# Side-chain swaps in a nanobody designed against a helix-turn-helix domain protein

The target was a helix-turn-helix domain protein from Eubacteriales.

Target sequence: MGLDYKKIGIRIKEERLKLNISQEKLAEMIDVSKEHMSHIECGTTKLSLPTLVKICNALEITPDLILLDSIYKSKEYLKDELAKVTENCSELDFKLIVETSKAIINVNKN

Starting nanobody, numbered sequentially along the chain: QVQLQESGGGLVQPGGSLRLSCAASGFTFSDHNMYWVRQAPEKGLEWVSVIMRNTGKAYYADSVKGRFTVSRDNAKNTLYLQMNSLKPEDAAQYYCAKVSVAPKNPGALVRGQGTQVTVSS

Here is the predicted structure of the unmutated complex.
């Protein structure tokens, strides 16, 4: 369906706060108004690609940290990651992973 | 291994000047923005300044703008903070920092041990 600008804004704020930078200072660093930066973090405006790049360069992050909730939701991707994590685990550990997964699935059926 | 070593702190009178240095190793210094942050007793961490990796452009907290100048020497892997017209409210432990590339803490700051700046009459 497209980008979730509210989640994008939340992630930008989270990454900015890791650097202890005010919203106003980030706006200054990327040459946008304080009001525009507020709208970006609140998800009330459509973030442009050039502005996304400026934010990522200012915060020294890759765009995937900002777009995670909009892009990385494929079940097939998660299956591949699970396979990698369990590749060398013991038989006992693998059984525990399976039982834990069953418990999580049962909880979420409610 | 990322190592950041701050130096140059000390005791100065109000209105005095101090120059802080930060020796960096364990990463490609020129590829990173470099930050100064500070912490006064019983206060949270305060962002002071950043100098950008590509342009060398510097940004400052309003409380220090016009009095402090950040600079870097990429050939020496060294970050500097020139502090002029020092005020009692500038007294703090000063840290240099860079953004972490570690998978567990992407985007977080890694800082050194710090150097103490004391301003007293």
């Amino acid at each position: 369906m497209g980008l979730d600008y509210k989640k994008i804004g939340i992630r930008i704020k989270e990454e900015r706060l890791k650097l202890n930078i005010s919203q106003e200072k980030l706006a200054e660093m990327i040459d946008v108004s304080k009001e525009h930066m507020s709208h970006i973090e609140c998800g009330t405006t459509k973030l442009s690609l050039p502005t996304l790049v400026k934010i990522c360069n200012a915060l020294e992050i890759t765009p995937d940290l900002i777009l995670l909730d909009s892009i990385y939701k494929s079940k097939e991707y998660l299956k591949d990651e699970l396979a990698k994590v369990t590749e060398n685990c013991s038989e006992l550990d693998f059984k525990l992973i399976v039982e834990t997964s069953k418990a999580i699935i049962n909880v979420n059926k409610n | 291994q990322v190592q950041l070593q701050e130096s140059g702190g000390g005791l100065v009178q109000p209105g005095g000047s101090l120059r802080l240095s930060c020796a960096a190793s364990g990463f490609t210094f020129s590829d990173h923005n470099m930050y100064w942050v500070r912490q006064a007793p019983e206060k949270g961490l305060e962002w002071v300044s950043v100098i950008m990796r590509n342009t060398g452009k510097a940004y400052y907290a309003d409380s220090v703008k016009g009095r402090f100048t950040v600079s870097r020497d990429n050939a020496k892997n060294t970050l500097y903070l020139q502090m002029n017209s020092l005020k009692p409210e500038d007294a703090a432990q000063y840290y240099c920092a860079k953004v972490s590339v570690a998978p567990k803490n992407p985007g977080a700051l890694v800082r050194g041990q710090g150097t103490q700046v004391t301003v007293s009459s």

All structures and changes in binding were computational predictions, not laboratory measurements.

Round 1. The starting nanobody, as the initial baseline, received p.Tyr59Leu in CDR2, where the tyrosine lay against target Glu28 and Met29. The swap was predicted to impair binding and was dropped. No reliable pose emerged; leucine may have covered this helical surface less well than a broad aromatic ring.

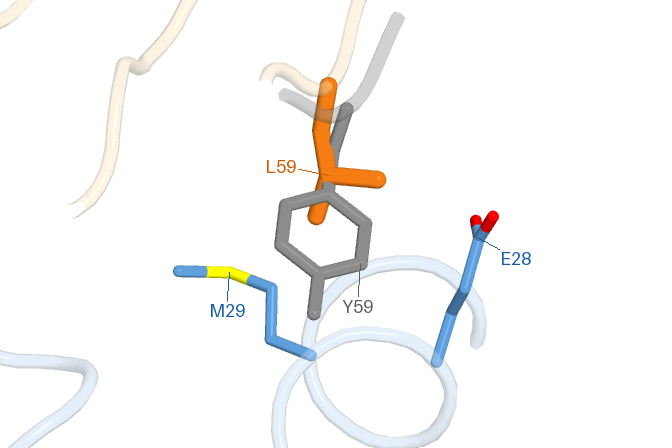
Close-up of p.Tyr59Leu, with the old side chain in gray, the new one in orange and target Glu28 and Met29 in blue. Throughout, dashed lines are the polar contacts of just the one model drawn; the description keeps to bonds found in a majority of the models.

Round 2. The swap p.Met52Leu replaced a CDR2 methionine that rested on target Met29. The predicted effect was negative, and methionine stayed. The variant could not be placed with confidence, but branched leucine plausibly lacked the reach and flexibility to fit against Met29.

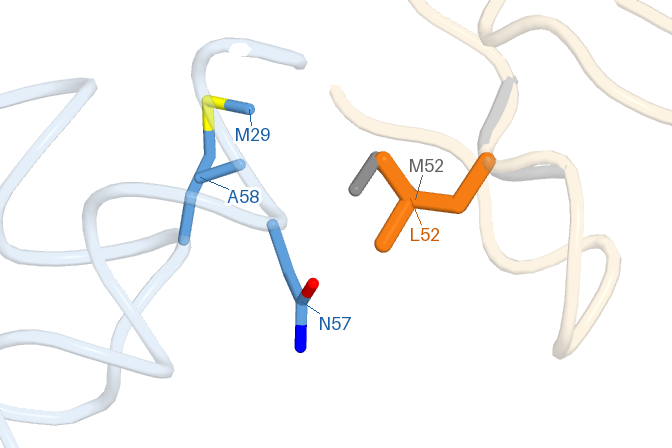
The p.Met52Leu variant laid onto the baseline pose, with target Met29, Asn57 and Ala58.

Round 3. In CDR3, p.Val99Gln altered a residue in contact with target Leu19 and Glu60. It was predicted to impair binding and was discarded. The resulting pose was uncertain; a longer, polar side chain may have been hard to accommodate beside Leu19.

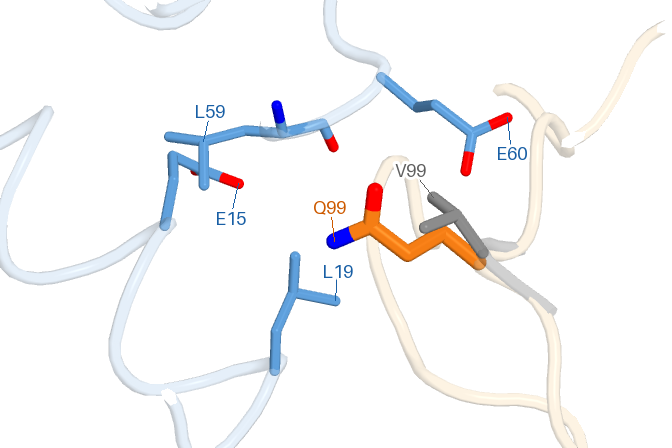
The p.Val99Gln variant on the baseline pose, with target Glu15, Leu19, Leu59 and Glu60.

Round 4. With p.Tyr59Arg, the CDR2 ring covering target Glu28 and Met29 gave way to a positive side chain. The predicted effect was negative, leaving the baseline unchanged. No dependable contacts could be assigned. Any attraction to Glu28 presumably failed to make up for the lost ring.

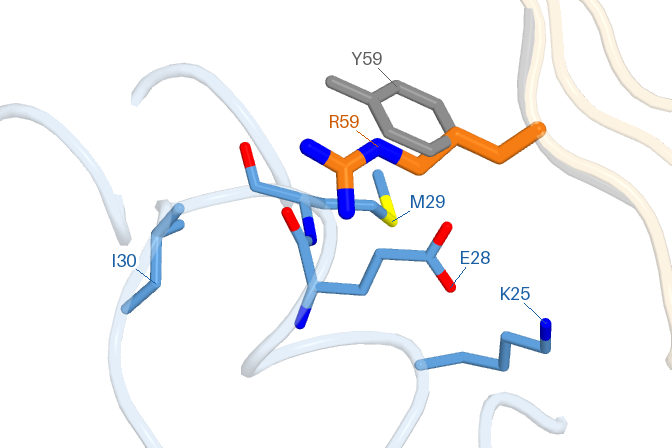
The p.Tyr59Arg variant on the baseline pose, with target Lys25, Glu28 and Met29.

Round 5. The CDR1 swap p.Asn33Arg removed an asparagine that hydrogen-bonded to the backbone of target Ala58. That residue also lay against target Glu60 and bonded to it through its own backbone. The swap was predicted to impair binding and was rejected. Its geometry was unresolved, but arginine was probably too long to reproduce these close polar contacts.

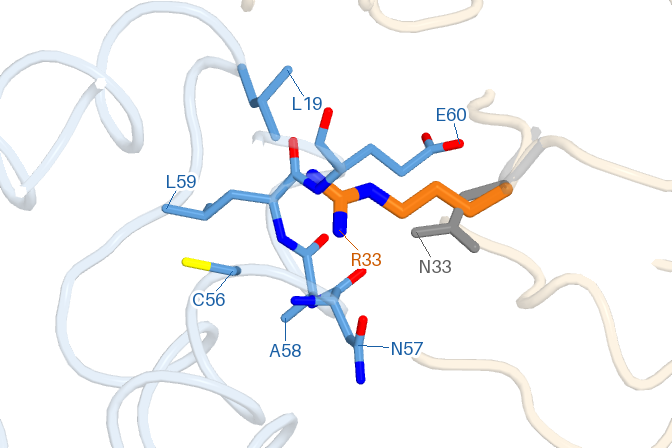
The p.Asn33Arg variant on the baseline pose, with target Asn57, Ala58 and Glu60.

Round 6. This round combined p.Tyr35Met in CDR1 with p.Arg53Asn in CDR2. The tyrosine touched target Leu19, and the arginine formed a salt bridge with target Glu60. The predicted effect was negative, and neither swap was kept. No trustworthy pose was obtained; lost packing, lost charge pairing or both could have been responsible.

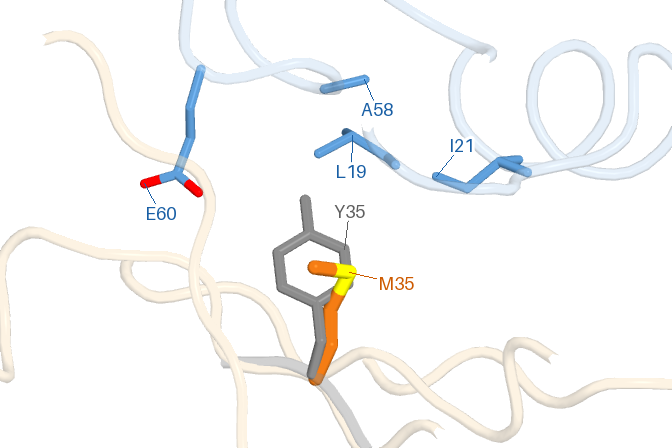
The p.Tyr35Met swap on the baseline pose, with target Leu19, Ile21, Ala58 and Glu60.

Round 7. Here p.Asp31Arg, at a CDR1 position that grazed target Glu60, accompanied p.Met52Leu, at the CDR2 contact with target Met29. The pair was predicted to impair binding and was set aside. The variant had no reliable pose. Since p.Met52Leu had been unfavorable alone, the result said little about arginine at position 31.

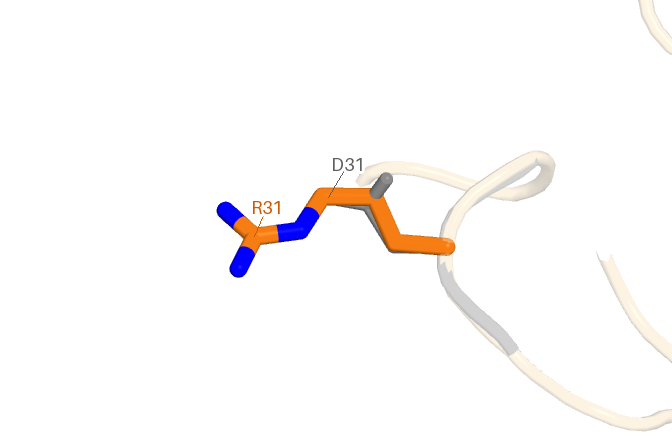
The p.Asp31Arg swap on the baseline pose, with no target residue near enough to draw.

Round 8. The swap p.His32Arg replaced a CDR1 histidine that only brushed target Glu60. It was predicted to improve binding and entered the baseline. The new arginine formed a salt bridge with Glu60, probably because its length and stable positive charge suited a carboxylate at the edge of histidine's reach.

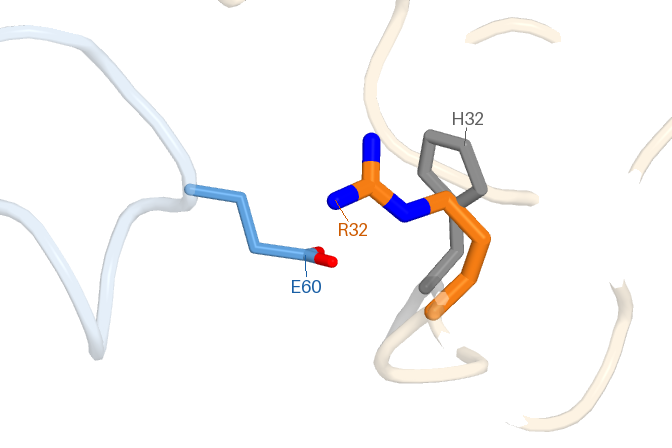
Close-up of p.His32Arg with target Glu60.

Round 9. The reversion p.Arg32His removed the CDR1 arginine paired with target Glu60, while p.Val99Ile enlarged the CDR3 residue against target Leu19 and Glu60. The predicted effect was strongly negative, and the baseline stood. The complex could not be modelled confidently. Losing the salt bridge likely contributed, and isoleucine may have added crowding, although its effect was not isolated.

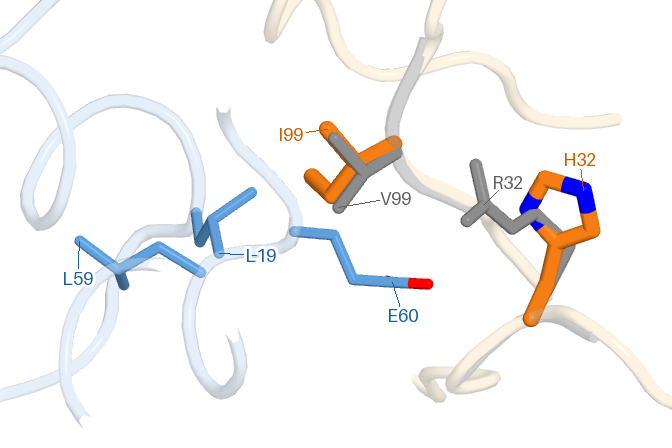
The p.Val99Ile and p.Arg32His swaps on the baseline pose, with target Leu19, Leu59 and Glu60.

Round 10. In CDR3, p.Ala108Thr changed a residue in marginal contact with target Lys18. The predicted effect was positive, and the swap was carried forward. Threonine packed against Lys18, suggesting that its extra bulk filled a gap. Elsewhere, nanobody Asn33 gained a hydrogen bond to target Glu60, while nanobody Pro106 lost its backbone hydrogen bond to Lys18.

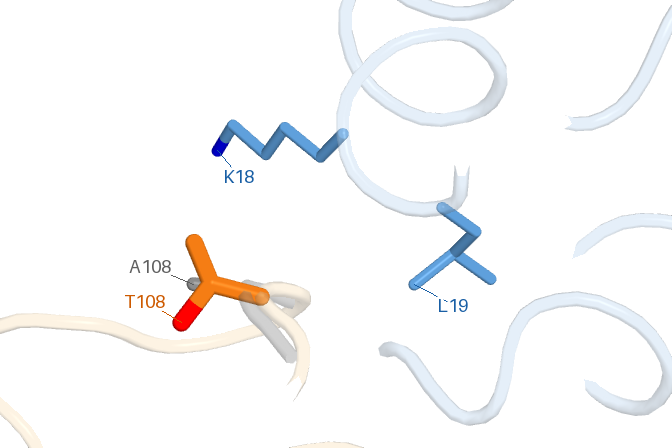
Close-up of p.Ala108Thr with target Lys18 and Leu19.

Round 11. The swap p.Tyr59Thr shortened the CDR2 side chain lying across target Glu28 and Met29. It was predicted to impair binding severely and was dropped. No credible pose was found. Together with the leucine and arginine variants, this suggested that the site favored tyrosine's large, flat surface.

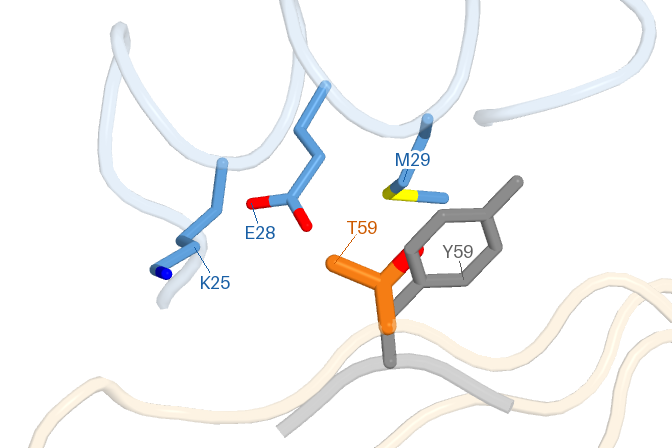
Close-up of p.Tyr59Thr with target Lys25, Glu28 and Met29.

Round 12. With p.Asp31Ser, a negative charge was removed from a CDR1 position that scarcely reached target Glu60. The predicted effect was neutral, so aspartate stayed. Serine made equally little contact, and nanobody Asn33 lost a hydrogen bond to Glu60. Position 31 seemed too peripheral for charge repulsion to matter much.

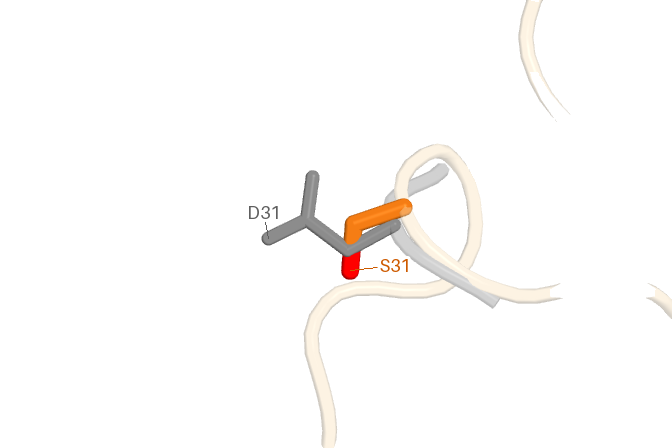
Close-up of p.Asp31Ser, with no target residue near enough to draw.

Round 13. Two CDR3 swaps, p.Val101Thr and p.Leu109Phe, were made together. The valine had no persistent target contact, whereas the leucine rested on target Leu19. The pair was predicted to improve binding, and both joined the baseline. Threonine likewise made no lasting contact, and phenylalanine kept the packing against Leu19. Broader coverage by the ring was a plausible explanation, but neither swap was tested alone.

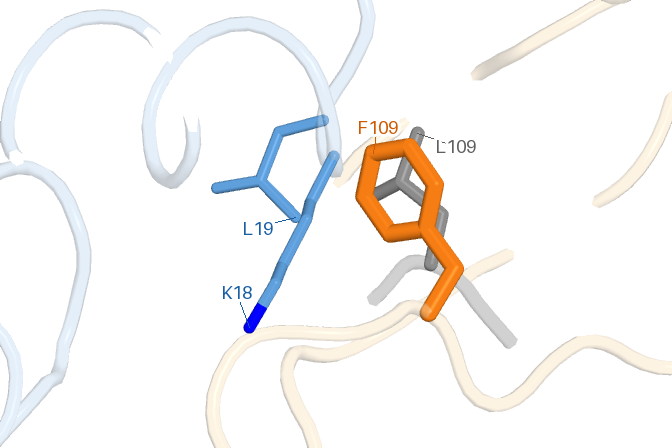
Close-up of p.Leu109Phe with target Lys18 and Leu19.

Round 14. The swap p.Gly107Ile added a side chain where CDR3 skimmed target Glu15, Lys18, Leu19 and Ile61. The predicted effect was strongly negative, and glycine was retained. The variant could not be positioned reliably. Isoleucine may have been too bulky for this close approach, or unable to adopt a backbone conformation open to glycine.

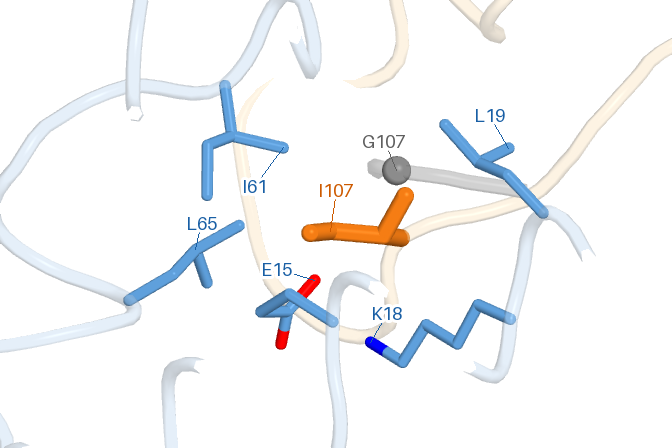
The p.Gly107Ile variant on the baseline pose, with target Glu15, Lys18, Leu19 and Ile61.

Round 15. In CDR3, p.Pro106Arg replaced a proline that sat against target Leu65. Predicted binding was essentially unchanged, and proline stayed. Arginine kept that contact and added a hydrogen bond to target Thr62 and a salt bridge with target Asp64. These additions did not explain the neutral result; the cost of a more flexible loop may have offset them.

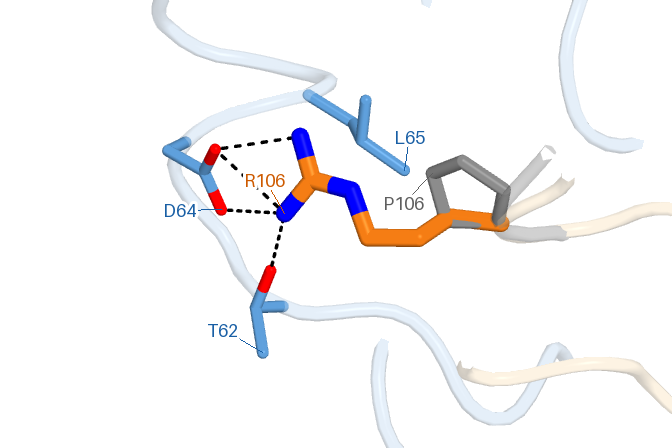
Close-up of p.Pro106Arg with target Thr62, Asp64 and Leu65.

Round 16. The swap p.Phe109Tyr added a hydroxyl to the CDR3 ring lying on target Leu19. The predicted effect was positive, and tyrosine was adopted. It preserved the packing and hydrogen-bonded to the Leu19 backbone. This apparently outweighed the loss of a backbone hydrogen bond from nanobody framework residue Leu45 to target Asn20.

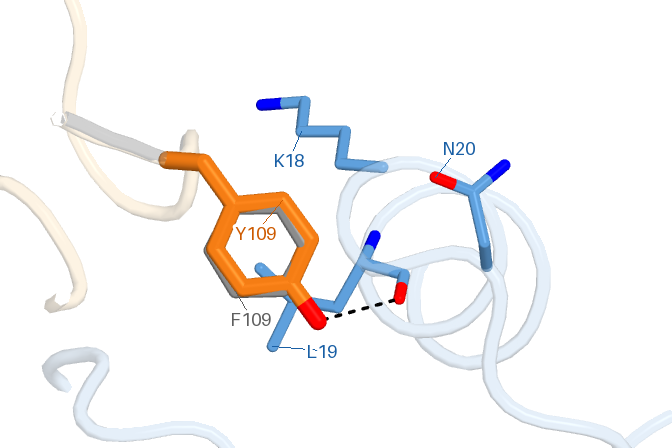
Close-up of p.Phe109Tyr, with the previous nanobody laid onto the new pose beside target Lys18, Leu19 and Asn20.

Round 17. In CDR1, p.Tyr35Trp enlarged a residue that by then only lightly touched target Leu19, Ile21, Ala58 and Glu60. The predicted effect was neutral, and tyrosine remained. Tryptophan packed against Leu19, nanobody Asn33 gained a hydrogen bond to the backbone of target Asn57, and nanobody Trp47 reached target Met29. The larger ring seemed tolerated, but the contacts did not explain the lack of gain.

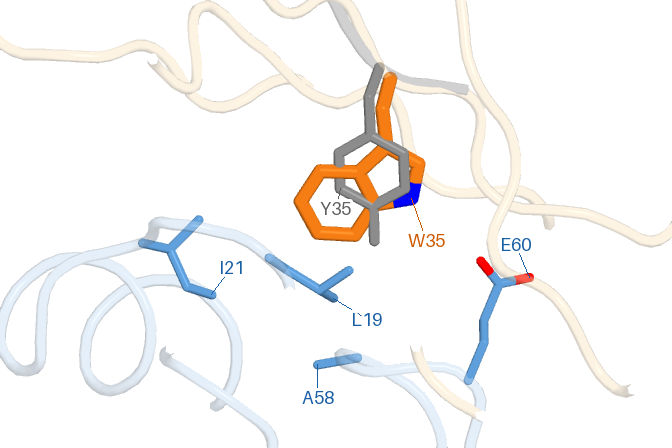
Close-up of p.Tyr35Trp with target Leu19, Ile21, Ala58 and Glu60.

Round 18. This round paired p.Asn54Asp, at a CDR2 position without stable target contact, with p.Tyr109Leu, at the CDR3 tyrosine that covered target Leu19 and bonded to its backbone. Together they were predicted to impair binding greatly, and both were rejected. Aspartate made no consistent contact, while leucine still touched Leu19 but lacked the hydrogen bond. Losing the ring and hydroxyl was a likely cause, although the added charge could also have contributed.

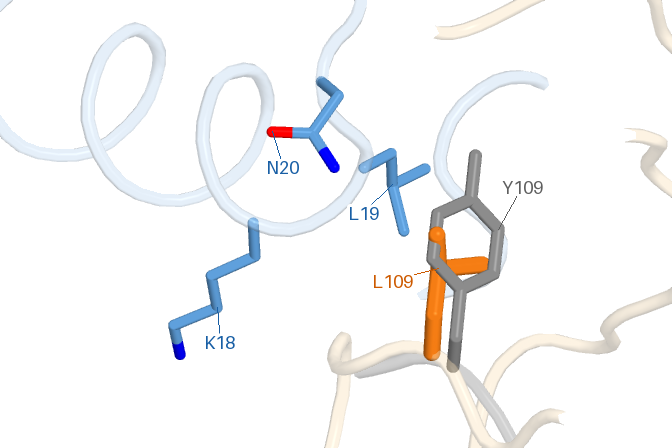
Close-up of p.Tyr109Leu with target Lys18, Leu19 and Asn20.

The best design was the baseline from round 16, which carried p.His32Arg, p.Val101Thr, p.Ala108Thr and p.Leu109Tyr relative to the start. It had a confidently modelled interface and was predicted to bind far better than the starting nanobody.

Final sequence: QVQLQESGGGLVQPGGSLRLSCAASGFTFSDRNMYWVRQAPEKGLEWVSVIMRNTGKAYYADSVKGRFTVSRDNAKNTLYLQMNSLKPEDAAQYYCAKVSTAPKNPGTYVRGQGTQVTVSS

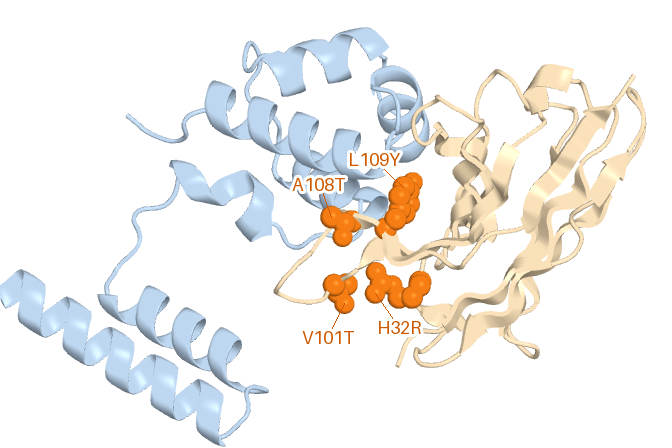
The final complex, with the target in pale blue, the nanobody in pale orange and the side chains that differ from the start as orange spheres.

Overall, the predictions favored a binder that engaged three patches of the target. At target Glu60, they favored a long, positive side chain at nanobody position 32, next to a compact asparagine at 33 that bonded to the backbone of target Ala58. At target Glu28 and Met29, they favored the nanobody's aromatic Tyr59 and flexible Met52. Nanobody Val50 also lay on Met29, and framework residues Trp47, Tyr60 and Asp62 engaged nearby target Lys25, though these four were never varied. At target Lys18 and Leu19, the preferred CDR3 had a small hydrophobic Val99, a snug Thr108 and a Tyr109 that supplied both packing and a hydrogen bond.

The predictions argued against nonaromatic residues at nanobody position 59, leucine at 52, arginine at 33, glutamine at 99 and bulk in place of Gly107. Extra contacts from positions 35 and 106 brought no predicted benefit. The favorable single swaps each built on an existing contact, adding a charge, a little bulk or a hydroxyl where the target offered a matching partner.